# Mutations in a nanobody against a Nitriliruptor sigma factor

The target was a sigma factor from Nitriliruptor, possibly a single domain of it.

Target sequence: MSRQEDRNDELLIAVGAGDHQALTILYGHVAGIVYANILRALHDGSRADTVTEEAFFEVWRRASRFDPSRTPAVIWILDLAHQLAAEHNRYDDARAAARPQGPGGGPQEPDDGPKEPGDGRRTTSASV

Starting nanobody, numbered sequentially along the chain: EVQLVESGGGLVQAGGSLRLSCVASGITISGRNMAWYRQPPGNERDWVATILPDGTYYADSVKGRFTVSRDNAKNTLYLQMNSLEPEDTATYYCWDLASQIWGQGTLVTVSS

The predicted pose of the binder on its target:
């Protein structure tokens, strides 16, 4: 695909190895795309800011689970951010939630990836 | 309310081509993050492609062979699949990232 995708993959791998500077660079590359897409989902700039920051906090916590052979880093991060946005909407609809805590990695946990189609598959939540 | 319906799957010989469609209702696909996933028989669901307003992304296994696109007037997402291989055999699912909604899937079987 593009060399920027390769660079972002390398940065996310380095984040998983504990490289704080790699996270800062990765944030600069992709946070704008993440924010713009989360804003479309939430229709609220303050909430989109919160979810975007929570997404990069979770990137730091989960990056060691990133597998570049499965997904590019930007997609992995976007999937994570959309999961957080969806949780944020559920908690705001029922009651206020302070912040998400995500123990699992990107789209590999039962509820960290896209939902399973209809039925026929079991799903297991990696809730916090 | 949100519904995604995939179609266009079927049986095809290796080296052949298929075009999958995903018709959306309850959302307008223009400008949305949408994706294709596939689930090979007996395996977990794998990411295939994602279309964003400003770009497209593909799994390494399908780069150069598959193309994702959308027709906003028909509210339809497409996956053009060329040079099909037996390893592409799977149920293909359309996914809308924001609503977290899957389609029902369409089966593609590639025979050698």
């Amino acid at each position: 695909m593009s060399r920027q995708e390769d660079r972002n993959d390398e940065l996310l791998i380095a984040v998983g190895a504990g490289d704080h500077q790699a996270l800062t660079i990765l944030y600069g590359h992709v946070a704008g795309i993440v924010y713009a897409n989360i804003l479309r989902a939430l229709h609220d700039g303050s909430r989109a800011d919160t979810v975007t920051e929570e997404a990069f906090f979770e990137v730091w916590r989960r990056a060691s689970r990133f597998d570049p052979s499965r997904t590019p880093a930007v997609i992995w991060i976007l999937d994570l951010a959309h999961q957080l946005a969806a949780e944020h909407n559920r908690y705001d609809d029922a009651r206020a939630a302070a912040r998400p805590q995500g123990p699992g990695g990107g789209p590999q946990e039962p509820d960290d990836g896209p939902k399973e189609p209809g039925d026929g598959r079991r799903t297991t939540s990696a809730s916090v | 309310e949100v519904q995604l319906v995939e179609s266009g799957g079927g049986l095809v010989q290796a080296g052949g081509s298929l075009r999958l469609s995903c018709v959306a209702s309850g959302i307008t696909i223009s400008g949305r993050n949408m994706a294709w996933y596939r689930q090979p028989p007996g395996n977990e669901r794998d990411w295939v492609a994602t279309i964003l307003p400003d770009g497209t992304y593909y799994a390494d296994s399908v780069k150069g062979r598959f193309t994702v696109s959308r027709d906003n007037a028909k509210n339809t997402l497409y996956l053009q699949m060329n040079s099909l291989e037996p390893e592409d055999t799977a149920t293909y699912y359309c996914w809308d990232l924001a609503s977290q909604i899957w389609g029902q899937g369409t089966l593609v079987t590639v025979s050698s």

All structures and outcomes here came from computed predictions, not from measurements.

## Candidate 1: L52V+A98G

In the starting nanobody, L52 of CDR2 lay against target L78, and A98 of CDR3 against target A41. The predicted verdict on trimming both was strongly destabilizing for binding. No reliable binding mode emerged, perhaps because of lost nonpolar surface or a more flexible CDR3. The starting design remained the parent, the best design so far.

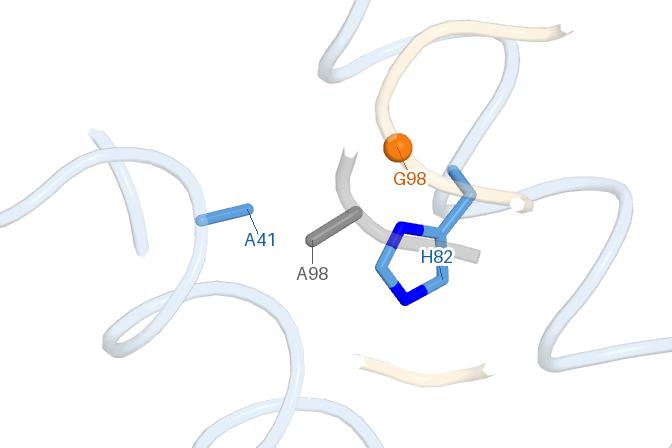
A98G near target A41 and H82, with the old side chain gray, the new one orange and target residues blue. Throughout, dashed lines are the polar contacts of just the one model drawn; the text follows the consensus of the predictions, so the two can differ.

## Candidate 2: Y57W+A98Q

Y57 of CDR2 touched target E5, V74 and I75, while A98 met target A41. The pair was predicted to strengthen binding and became the parent.

In a shifted pose, W57 kept the tyrosine's partners and also reached target P72. Q98 still touched target A41 and added a hydrogen bond to its backbone. Either the broader ring or the new amide could have supplied the gain.

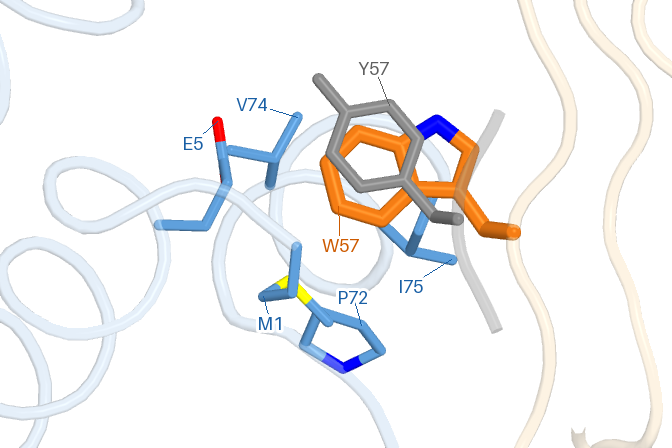
Y57W among target M1, E5, P72, V74 and I75.

## Candidate 3: L97F+Q98S

L97 of CDR3 rested on target D79 and H82, and Q98 bonded to the target backbone at A41. The computed call was unfavorable, and the parent was kept.

F97 added target L78, S98 traded target A41 for a hydrogen bond to H82, and binder Y37 lost its bond to target D79. Giving up A41 may have been costly, but the mutations' effects could not be separated.

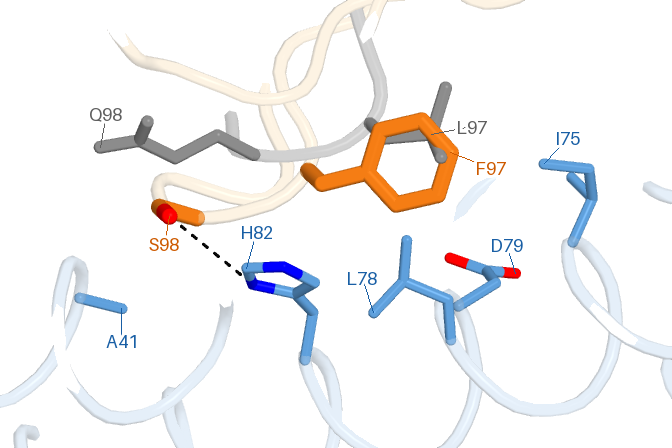
L97F+Q98S near target A41, L78, D79 and H82.

## Candidate 4: W57I+L97I

W57 covered target E5, P72, V74 and I75, and L97 met target D79 and H82. The modelled grip loosened greatly, leaving no dependable pose. Isoleucine lacks a flat ring and branches close to the backbone, so it may have fitted either site poorly.

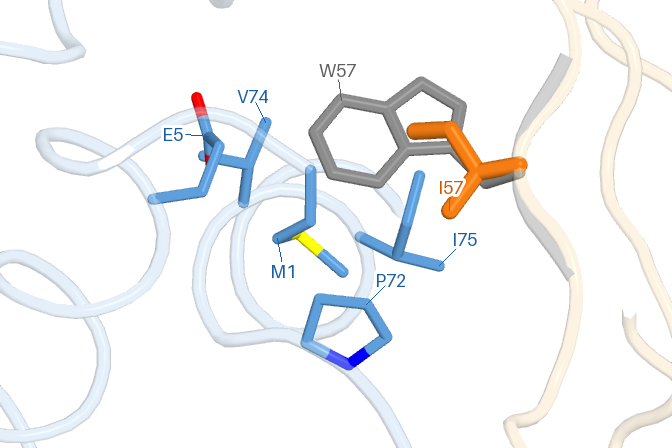
W57I overlaid on the parent's pose, near target E5, P72, V74 and I75.

## Candidate 5: W57Y+Q100S

W57 lay on the target patch around V74, and Q100 of CDR3 touched target Q83. Calculations indicated that the mutations strongly disfavored complex formation, with no convincing placement of the binder. Tyrosine had been accommodated in the starting design, so the short serine, or the combination, may have contributed.

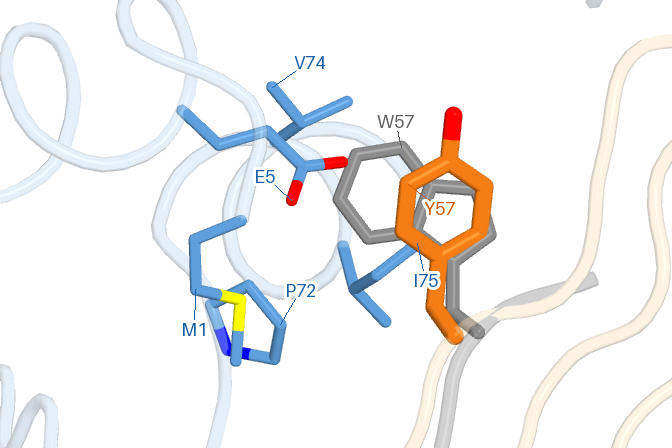
W57Y beside target E5, P72, V74 and I75.

## Candidate 6: N33L+W57Y

N33 of CDR1 hydrogen-bonded to target N37 and H82, while W57 covered target V74 and its neighbors. By prediction, the pair greatly hindered complex formation, and the binding mode was unresolved. Leucine cannot make the amide's hydrogen bonds, a plausible cost alongside the smaller ring at 57.

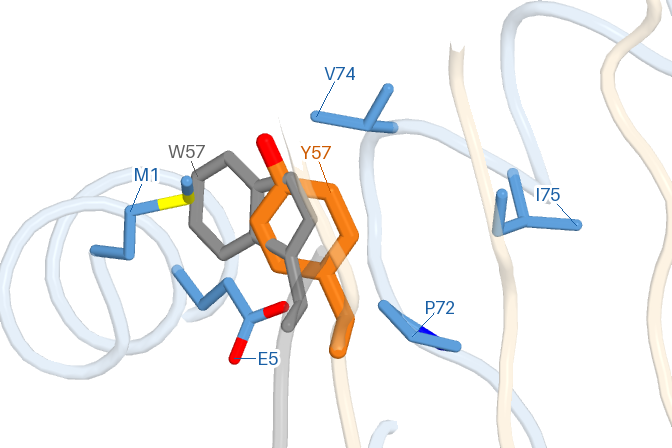
W57Y facing target M1, E5, P72, V74 and I75.

## Candidate 7: L97V+Q100A

L97 and Q100 lay along a target helix, the former on D79 and H82 and the latter on Q83. The computed verdict was strongly destabilizing. No trustworthy pose remained, possibly because the shortened CDR3 side chains no longer reached the helix.

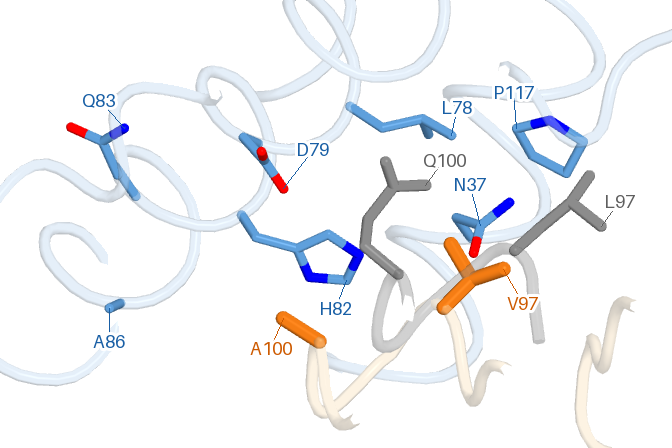
L97V+Q100A near target D79, H82, Q83 and A86.

## Candidate 8: D54E

D54 of CDR2 had no lasting contact with the target. Lengthening it was predicted to strengthen binding, and this candidate became the parent.

E54 lay against target I33, hydrogen-bonded to N37 and formed a salt bridge with R40. The extra methylene apparently brought the same negative charge within reach of its partners. As the pose adjusted, binder W57 left target P72 and gained a hydrogen bond to target E5.

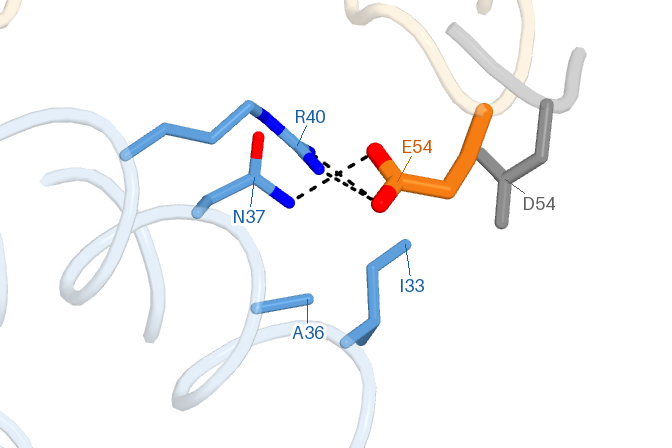
D54E beside target I33, A36, N37 and R40.

## Candidate 9: E54N

E54 engaged target I33, N37 and R40. The predicted effect of asparagine was unfavorable, so glutamate stayed. Shorter and uncharged, N54 held no steady contact. Since aspartate had also fallen short, reach appeared to matter here, and charge alone seemed insufficient.

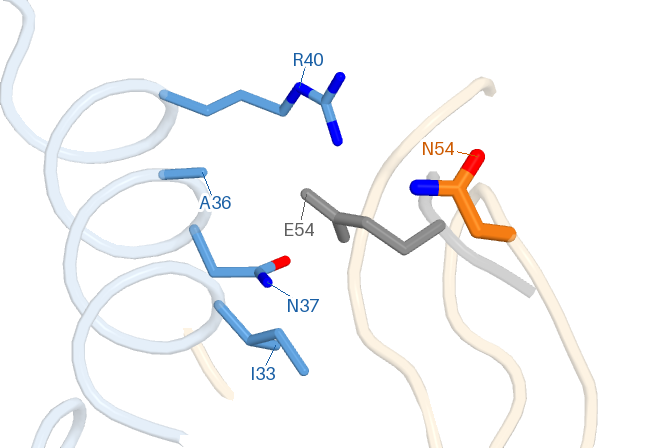
E54N beside target I33, A36, N37 and R40.

## Candidate 10: G31S+L97I

G31 of CDR1 only grazed target R40, and L97 rested on target H82. The computed grip slackened sharply.

Both new residues kept those contacts, which therefore did not explain the loss. The pose moved, however, separating binder Y37 from target D79 and binder Q100 from target Q83, so the harm may have been indirect.

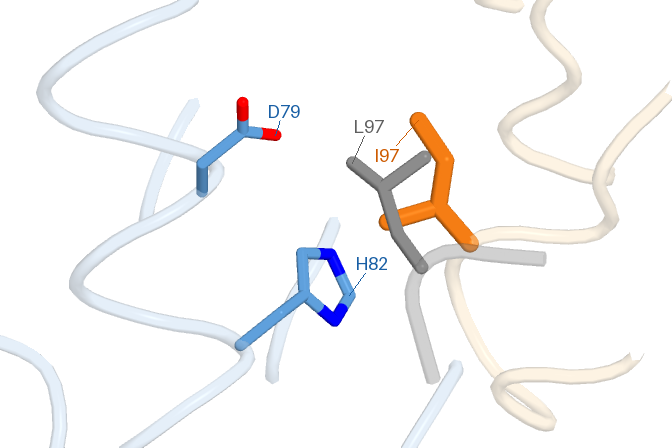
L97I near target D79 and H82.

## Candidate 11: E54M+Q98W

E54 paired with target R40, and Q98 bonded to the target backbone at A41. In the calculations, these mutations heavily disfavored the complex and left its geometry uncertain. Methionine cannot form a salt bridge, and tryptophan may have been too bulky at 98.

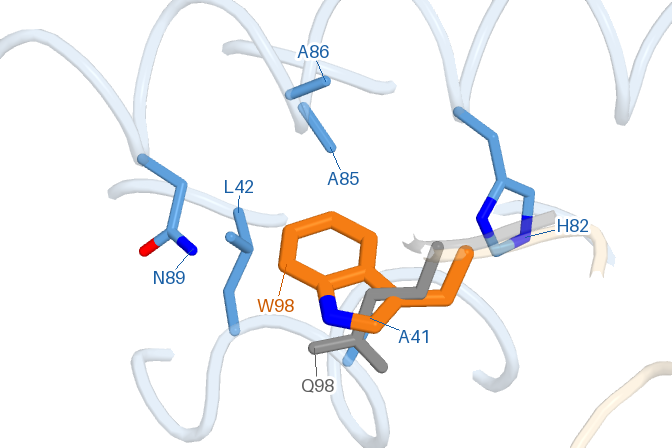
Q98W among target A41, L42, H82, A85, A86 and N89.

## Candidate 12: E54D+Q100R

E54 contacted target I33, N37 and R40, while Q100 touched target Q83. The pair was predicted to leave complex formation about unchanged, and the parent was retained.

D54 merely brushed target R40. R100 formed a salt bridge with target D79, bonded to its backbone and lay along Q83 and A86. Binder Y37 and W57 lost their hydrogen bonds to the target. Because aspartate at 54 had been inferior to glutamate, the tie suggested a compensating gain from arginine.

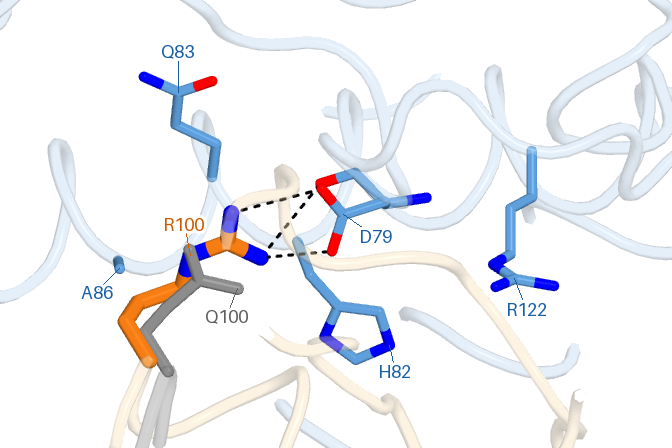
Q100R near target D79, H82, Q83 and A86.

## Candidate 13: N33L+E54D

N33 bonded to target N37 and H82, and E54 to target N37 and R40. The modelled verdict was severely destabilizing, with no credible pose. This sequence differed from candidate 2 only by N33L, which pointed to the loss of asparagine's hydrogen bonds as a cost beyond that of shortening E54.

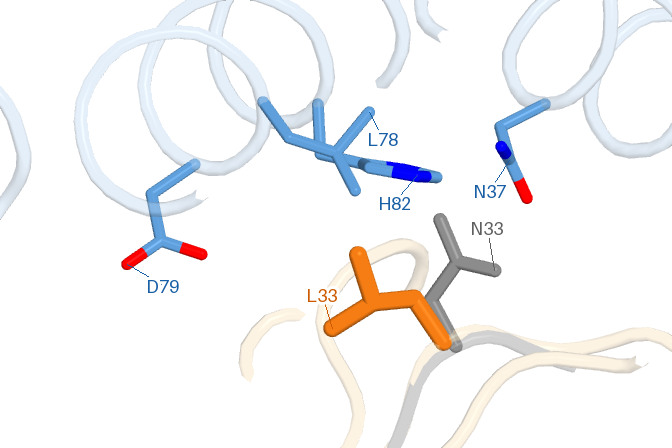
N33L overlaid on the parent's pose, near target N37, L78, D79 and H82.

## Candidate 14: L97Q

L97 lay against target H82. Glutamine was predicted to weaken binding greatly.

Q97 hydrogen-bonded to target D79 and H82, but the binder shifted. Its Y37 lost the bond to target D79, and its N33 and Q98 lost packing against target N37 and A41, respectively. The new bonds probably did not repay the disturbance and the cost of stripping water from an amide.

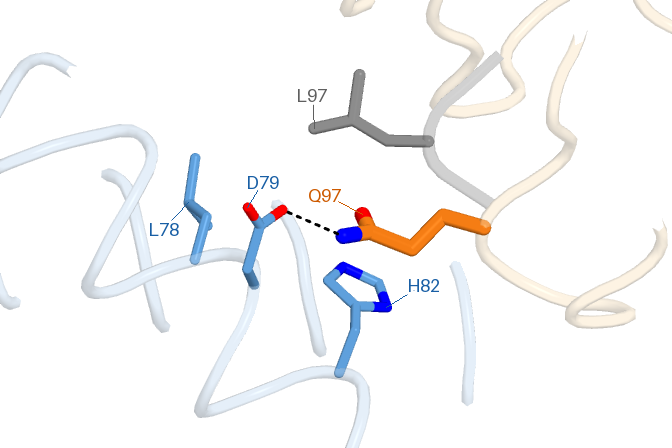
L97Q beside target L78, D79 and H82.

## Candidate 15: L52A+Q100S

L52 touched target L78, and Q100 touched target Q83. The computed call was highly unfavorable.

A52 only skimmed target N37, S100 found no steady partner, and binder Y37 again lost its bond to target D79. Both replacements seemed too short to preserve the packing, though their shares of the loss were unknown.

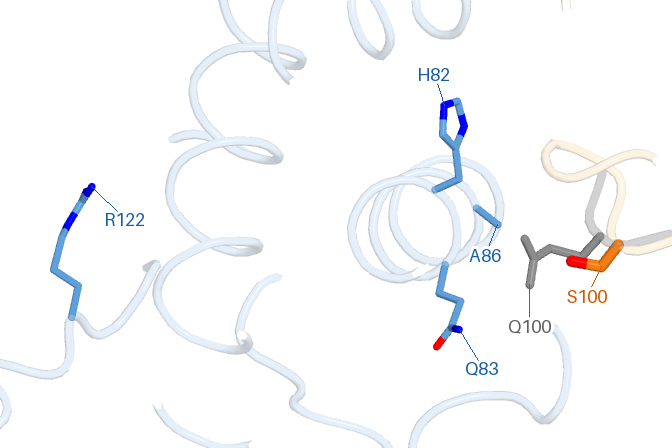
Q100S near target H82, Q83 and A86.

## Candidate 16: L97F+Q100R

L97 and Q100 met the adjacent target residues H82 and Q83. The predicted grip tightened, and this candidate became the parent.

F97 spread across target I75, D79 and H82. R100 again engaged the side chain and backbone of target D79 and lay along Q83 and A86. Wider packing and charge pairing apparently outweighed the loss of binder Y37's hydrogen bond. Phenylalanine had accompanied a decline in candidate 3, so its own contribution remained uncertain.

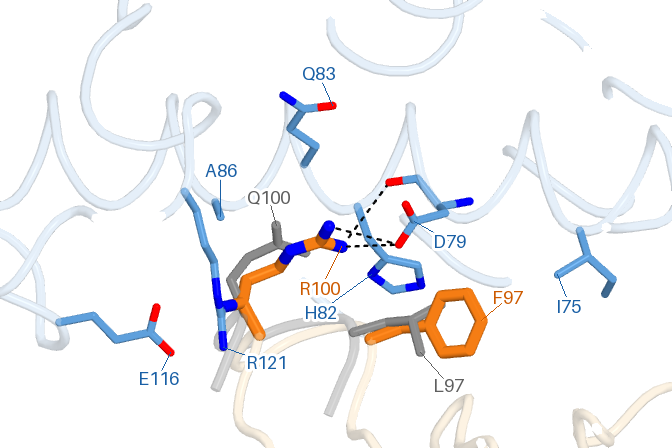
L97F+Q100R among target I75, D79, H82, Q83 and A86.

## Candidate 17: L52H+W57F

L52 contacted target I33 and L78, while W57 bonded to target E5 and covered I33, V74 and I75. Calculations indicated that the pair strongly disfavored association and gave no settled pose, so the parent stood. Histidine may have been too polar for its aliphatic neighbors, and phenylalanine lacks the indole's hydrogen bond donor.

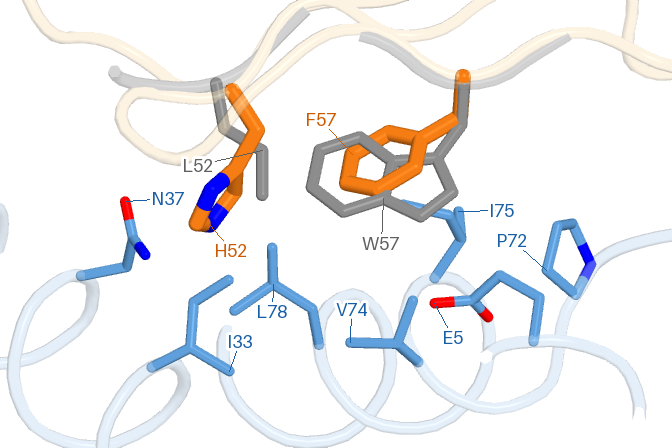
L52H+W57F overlaid on the parent's pose, near target E5, I33, V74, I75 and L78.

## Candidate 18: N33R+Q98E

N33 hydrogen-bonded to target N37 and H82, and Q98 to the target backbone at A41. Complex formation was predicted to be far less favorable, and no reliable arrangement was found. Arginine may have crowded a site suited to a small amide, while glutamate replaced a hydrogen bond donor with a negative charge.

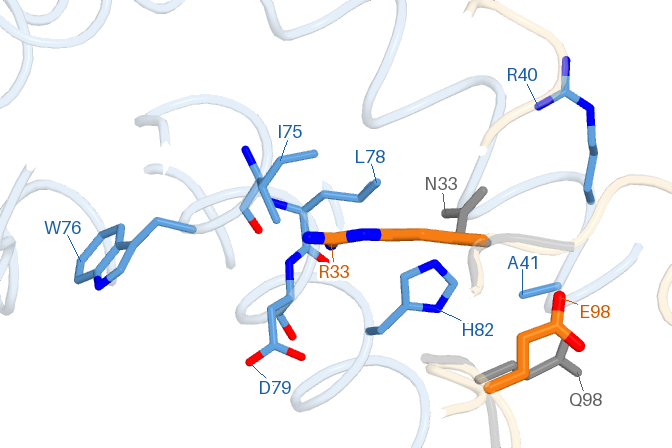
N33R+Q98E overlaid on the parent's pose, near target R40, A41, D79 and H82.

## The resulting design

Candidate 16 was the best overall, carrying D54E+Y57W+L97F+A98Q+Q100R relative to the start. Its predicted binding was far better than that of the starting nanobody, and its interface was modelled with confidence.

Final sequence: EVQLVESGGGLVQAGGSLRLSCVASGITISGRNMAWYRQPPGNERDWVATILPEGTWYADSVKGRFTVSRDNAKNTLYLQMNSLEPEDTATYYCWDFQSRIWGQGTLVTVSS

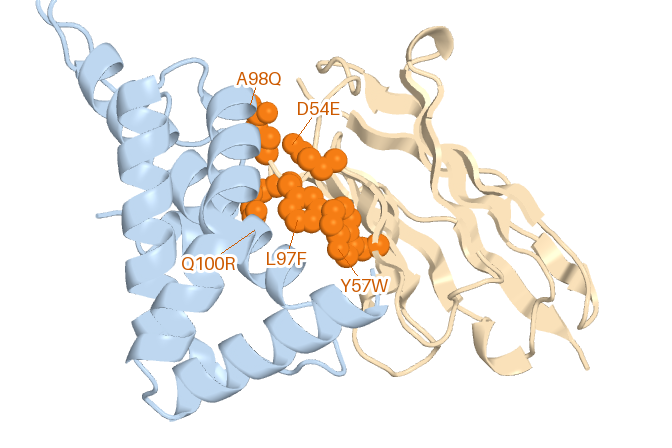
The final complex, with the target pale blue, the binder pale orange and side chains that differ from the start as orange spheres.

## What this target wants from a binder

The predictions favored substantial nonpolar side chains over the target's helices. Binder L52 covered target I33 and L78, binder W57 covered target V74 and I75 while bonding to E5, and leucine or phenylalanine at binder position 97 met target H82. Phenylalanine was favored only in combination with R100.

Around this packing, they favored polar groups of suitable length. Long, charged binder residues E54 and R100 reached target R40 and D79, respectively. The compact binder N33 linked target N37 and H82, and binder Q98 met the target backbone at A41. The framework also took part, although it was never varied: its E44 and D46 paired with target R70, and its W47 lay on target T71, P72 and I75.

The predictions argued most directly against shorter side chains at binder position 54, glutamine at 97 and leucine at 33. Evidence from paired mutations also discouraged small residues at 52 and 100, β-branched residues at 97, and the tested replacements of W57 and Q98. Added hydrogen bonds alone did not ensure better predicted binding, and the favored designs combined them with preserved nonpolar packing.